Side-chain changes in a nanobody against a DUF1488 family protein

The binder, a nanobody, covers a surface of helices and adjoining loops on a DUF1488 family protein from Caballeronia, where aromatic side chains lie alongside basic ones. All outcomes here are predictions drawn from computed models of the two proteins together, and nothing is measured.

Target sequence: MDIRISADAVVSGDSSFVIFDAHFRERSVQCSIARATLLQYVWAPSGASDAQLLKSFFDGRKRIEAIVCRKLLATQGEAVGLSMSDFAR

Starting binder: QVKLQESGGGLVQPGGSLRLSCASSVPVFSIEQMGWYRQAPGKQRELVAGIKRDGSTHYADSVKGRFTISRDDAKNTVFLQMNSLTTEDTAVYYCNAALSAAGDYYDYWGQGTQVTVSS

Numbering runs sequentially along each chain rather than by an antibody scheme. Every change is made in the binder, and each design is compared with the reference, the best design up to that point.

The first design carries Q33P in CDR1, where the glutamine hydrogen-bonds to the backbone of target Y41 and rests against target W43. Predicted binding drops. No reliable complex emerges, perhaps because proline shortens the side chain and constrains the loop.

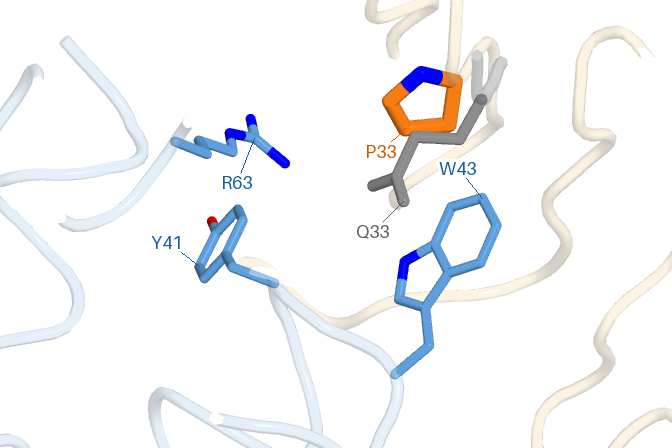
Binder Q33P beside target Y41, W43 and R63, with the old side chain gray, the new one orange and target residues blue. The close-ups each come from a single predicted structure, whose polar contacts are dashed; a bond that most other predictions lack is treated as absent in the text.

The next design combines M34L in CDR1 with G103S and D104S in CDR3. M34 grazes target W43, G103 grazes target M1, and D104 lies against M1. The binder is predicted to bind with about unchanged strength. All three new residues make only faint contact, suggesting that little depends on the packing of D104. The starting binder remains the reference.

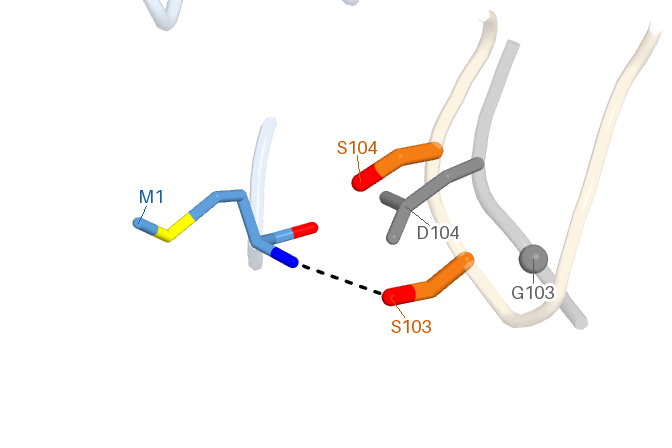
Binder D104S and G103S near target M1.

Q33M replaces the glutamine that contacts target Y41 and W43. For predicted binding, the change is beneficial, and this design becomes the reference. Methionine gives up the hydrogen bond but lies against target V42 and W43, a nonpolar patch that probably suits its flexible, hydrophobic chain. Elsewhere, binder N96 gains a hydrogen bond to target R63, and binder D104 one to the backbone of target M1.

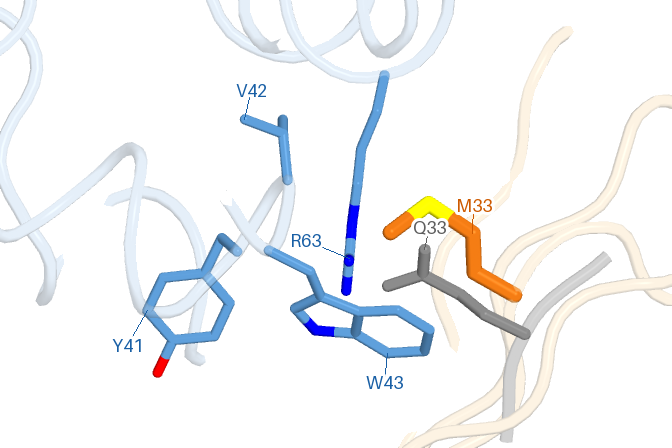
Binder Q33M with target Y41, V42, W43 and R63.

A102L and D107I together alter CDR3, where A102 has no lasting contact and D107 forms a salt bridge with target R63. Predicted binding falls sharply. The model finds no dependable pose, so the cause could be the lost salt bridge, the added bulk at 102, or the combination.

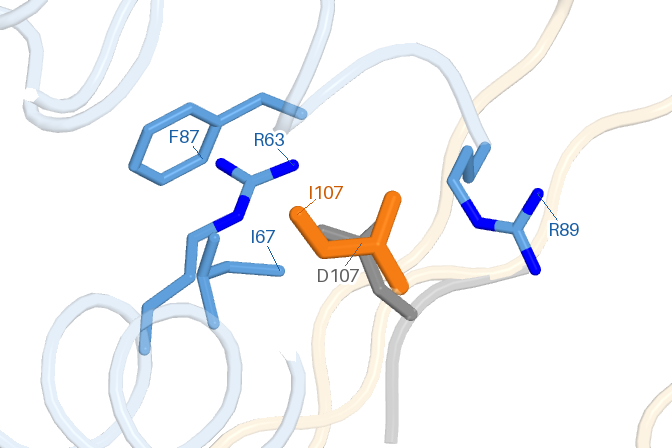
Binder D107I, laid onto the reference pose, near target R63, I67, F87 and R89.

G50A in CDR2 is paired with Y105Q in CDR3. The glycine only brushes target W43, while the tyrosine lies against target K62, R63 and A66. With these substitutions, the binder is expected to bind far less strongly. Its placement becomes uncertain. Losing the aromatic ring or crowding W43 could each be responsible.

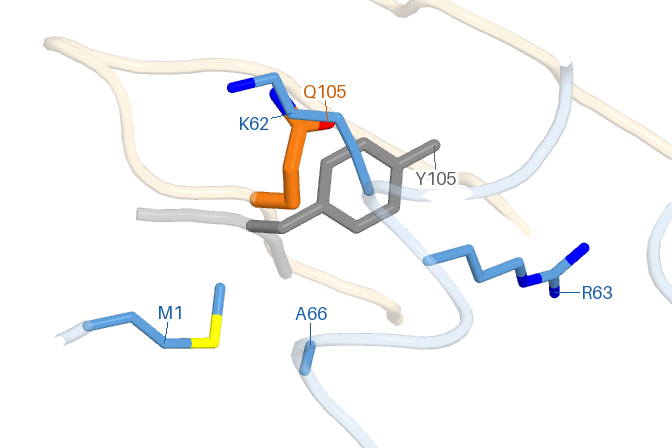
Binder Y105Q, laid onto the reference pose, near target M1, K62, R63 and A66.

Another design makes M33S, H58N and D107G. M33 contacts target V42 and W43, H58 in CDR2 also contacts W43, and D107 pairs with target R63. The set is strongly detrimental to predicted binding. No credible complex results, plausibly because three contacting side chains shrink at once, though their shares cannot be separated.

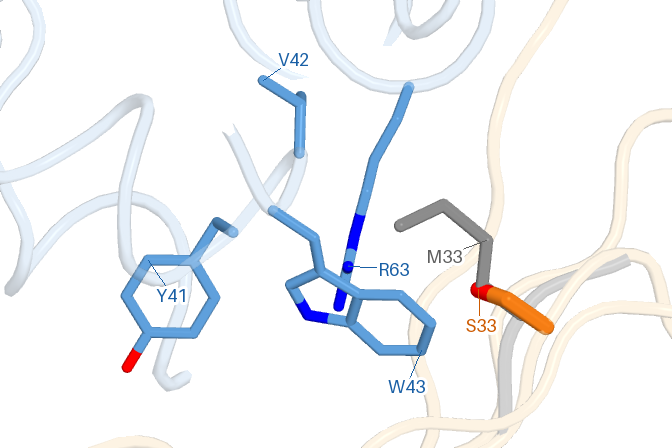
Binder M33S, laid onto the reference pose, near target Y41, V42, W43 and R63.

H58K alone replaces the histidine resting on target W43. Modeled binding drops. Lysine still meets W43 and adds a hydrogen bond to the backbone of target A44, but binder L47 loses its packing against target Q40, and binder D61 its hydrogen bond to target S46. The local gain seems to cost the fit of the neighboring framework.

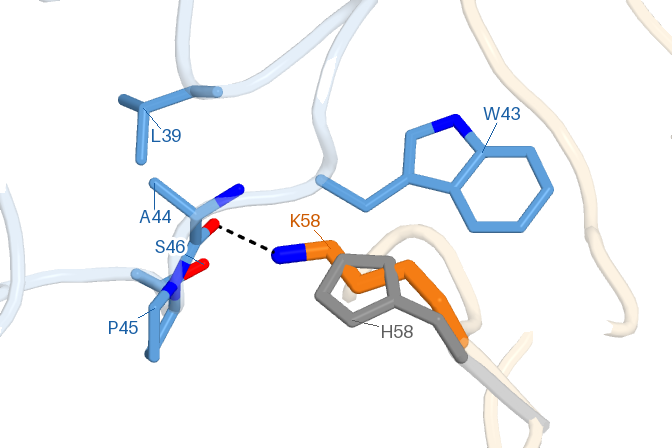
Binder H58K with target W43, A44, P45 and S46.

G50L with Y105R changes the glycine at the edge of target W43 and the tyrosine covering target K62, R63 and A66. The binder is predicted to bind much less strongly. It adopts no trustworthy pose. Arginine would bring positive charge to a basic patch, and leucine may not fit at 50, but neither effect is isolated.

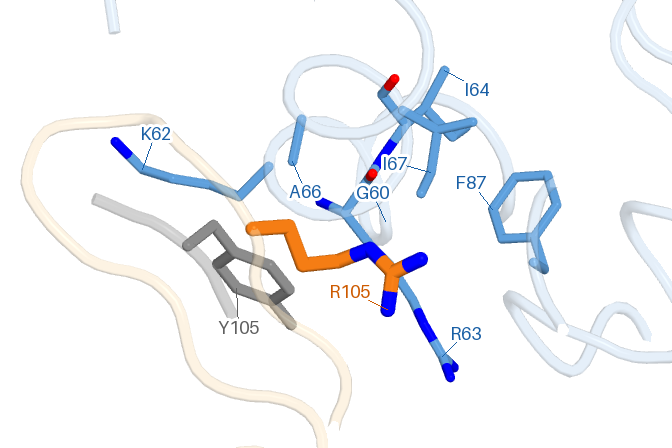
Binder Y105R, laid onto the reference pose, near target K62, R63, A66 and I67.

I51L in CDR2 accompanies N96T in CDR3. I51 has marginal contact with target W43, and N96 hydrogen-bonds to target R63. The pair is detrimental to computed binding. L51 stays marginal, while T96 has no stable contact, perhaps because its polar group has less reach. The packing of binder L47 against target Q40 and the bond from binder D104 to target M1 also disappear.

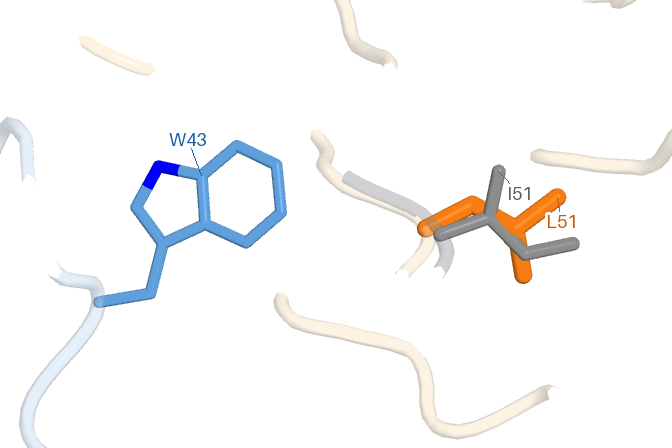
Binder I51L beside target W43.

F29S changes a CDR1 residue that has no persistent contact with the target. Predicted binding stays about level. Serine is equally uninvolved, consistent with a position outside the interface, and the change is not kept.

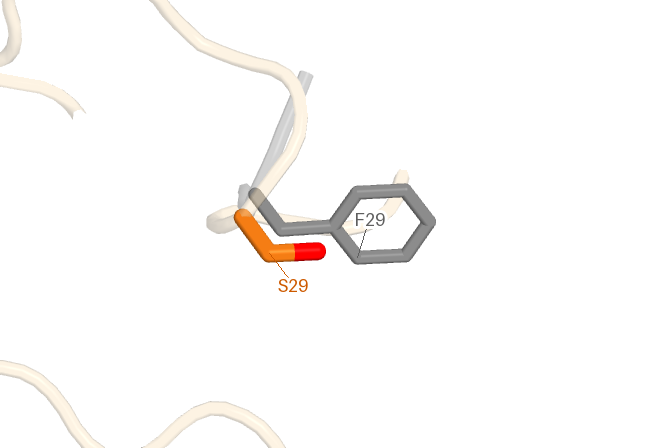
Binder F29S, with no target residue close enough to show.

F29S is then combined with E32D in CDR1 and G103D in CDR3, all at positions without regular target contact in the reference. The binder is expected to bind with much the same strength. None of the new residues engages the target, which probably explains the tolerance. The reference stands.

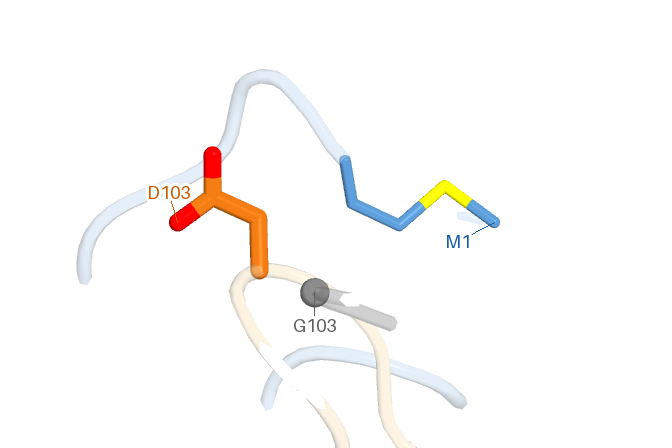
Binder G103D near target M1.

I51F enlarges the CDR2 residue that skims target W43. For predicted binding, the change is roughly neutral and is not kept. The ring also only skims W43, so its extra surface apparently goes unused.

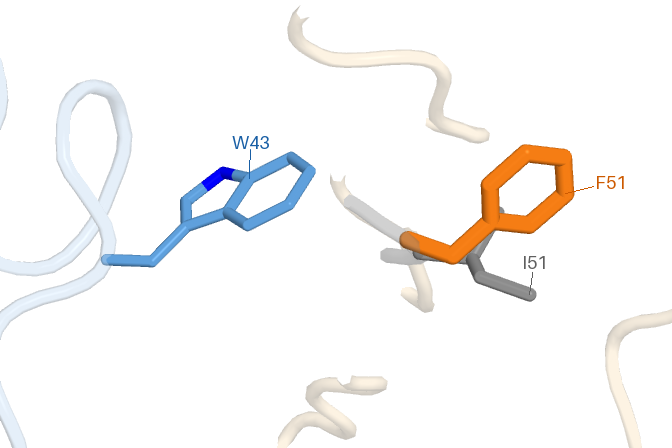
Binder I51F beside target W43.

H58W and Y105W replace the rings lying against target W43 and against target K62, R63 and A66, respectively. Predicted binding declines. W58 keeps the packing and adds a hydrogen bond to the W43 backbone, while W105 retains K62 and R63 but loses A66. Larger rings may fit less closely, although either change could account for the result.

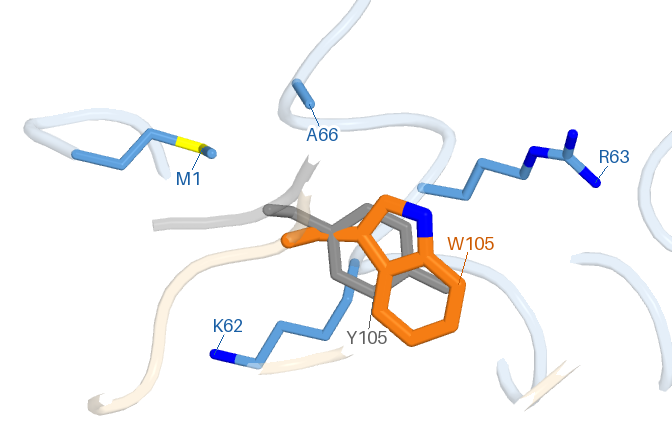
Binder Y105W with target M1, K62, R63 and A66.

S100E, G103D and D107I are made together in CDR3. S100 and G103 have no consistent contact, and D107 holds the salt bridge to target R63. The binder is predicted to bind more strongly, and all three changes enter the reference. E100 lies along target K62 and forms a salt bridge with it, D103 grazes target M1, and I107 sits against target R63 and I67. A new charge pair and added nonpolar contact are the likely reasons, though no single change can be credited. Losing the D107 salt bridge is evidently tolerable here, which casts suspicion on A102L in the earlier pairing.

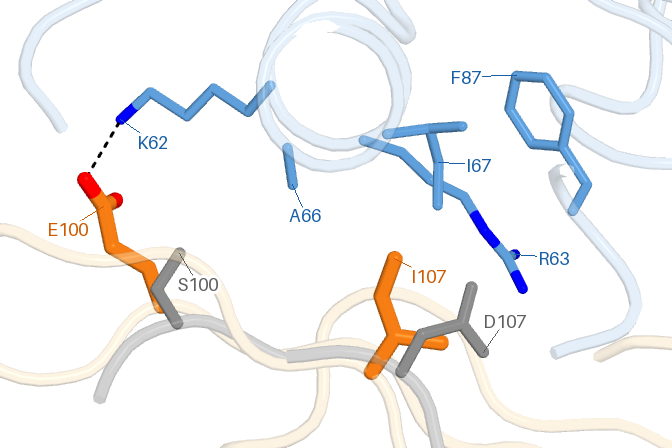
Binder D107I and S100E with target K62, R63, A66, I67 and F87.

A101I enlarges a CDR3 residue that makes no sustained target contact. The change is about neutral for modeled binding. Isoleucine likewise finds no partner, and the reference is retained.

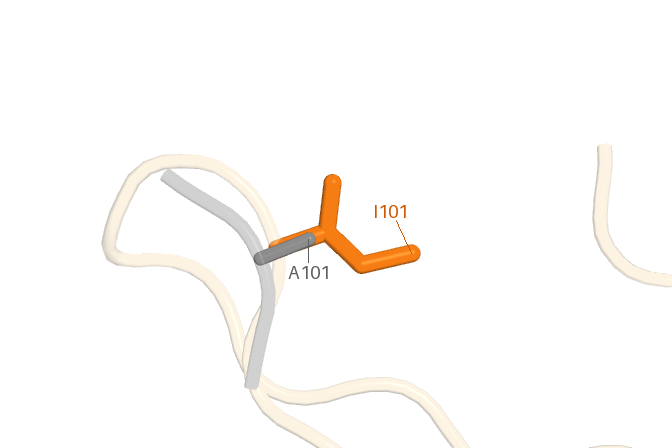
Binder A101I, with no target residue within range.

A101I is next paired with E32D, neither position being in steady contact with the target. Predicted binding rises, and this design becomes the reference. Neither new residue engages the target, and each appeared earlier in a neutral design, so the contacts do not explain the gain.

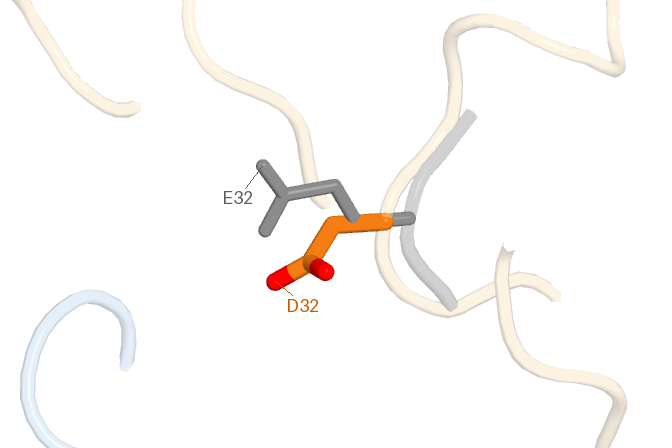
Binder E32D, with no target residue near enough to draw.

H58L puts an aliphatic side chain in place of the histidine against target W43. The binder is expected to bind less strongly, and the change is dropped. Leucine still meets W43, and binder Q44 gains contact with target M84, but the hydrogen bond from binder D61 to target S46 is lost, as with lysine. Histidine may position this edge of the interface better.

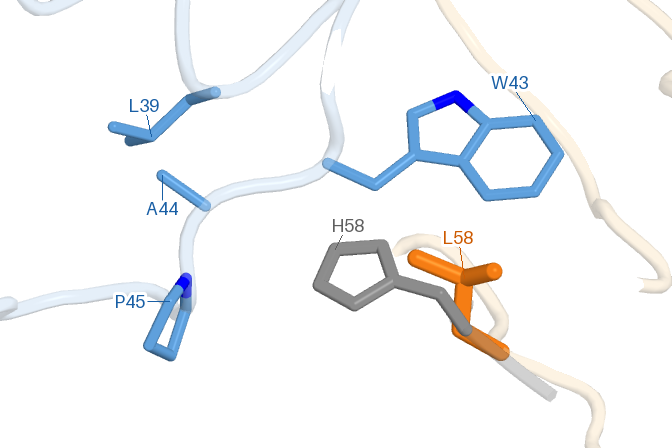
Binder H58L with target L39, W43, A44 and P45.

The best design overall carries E32D, Q33M, S100E, A101I, G103D and D107I. It is predicted to bind far better than the starting binder, and its interface is modeled with confidence.

Final binder: QVKLQESGGGLVQPGGSLRLSCASSVPVFSIDMMGWYRQAPGKQRELVAGIKRDGSTHYADSVKGRFTISRDDAKNTVFLQMNSLTTEDTAVYYCNAALEIADDYYIYWGQGTQVTVSS

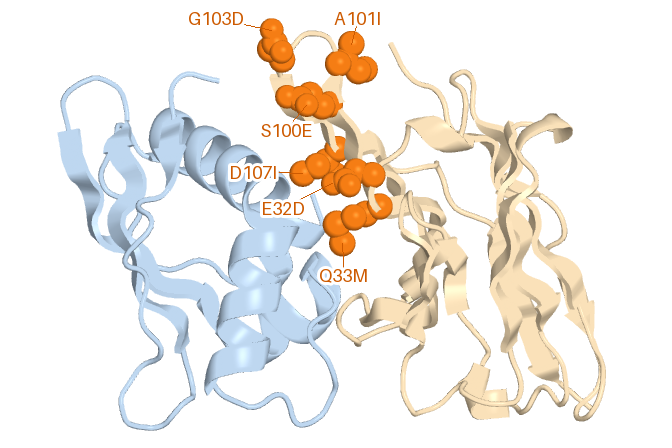
The final complex, with the target pale blue, the binder pale orange and side chains that differ from the start as orange spheres.

The predictions favor a binder that surrounds target W43, using hydrophobic methionine at 33, histidine at 58, and Y37, L47 and K52. Framework residues add further contacts: binder Y37 and L47 hydrogen-bond to target Q40, D61 to target S46 and R45 to target A88, while binder W109 lies against target Y41 and A88. At the basic helix, the favored CDR3 combines an acid at 100 for target K62, asparagine at 96 for target R63, tyrosine at 105 across target K62, R63 and A66, and nonpolar isoleucine at 107 against target R63 and I67. Binder D104 bonds to target M1, and position 29 appears tolerant. The models disfavor proline at 33 and lysine or leucine at 58. Replacing G50, N96, A102 or Y105 also warrants caution, although those changes fare poorly only in combinations and are never tested alone.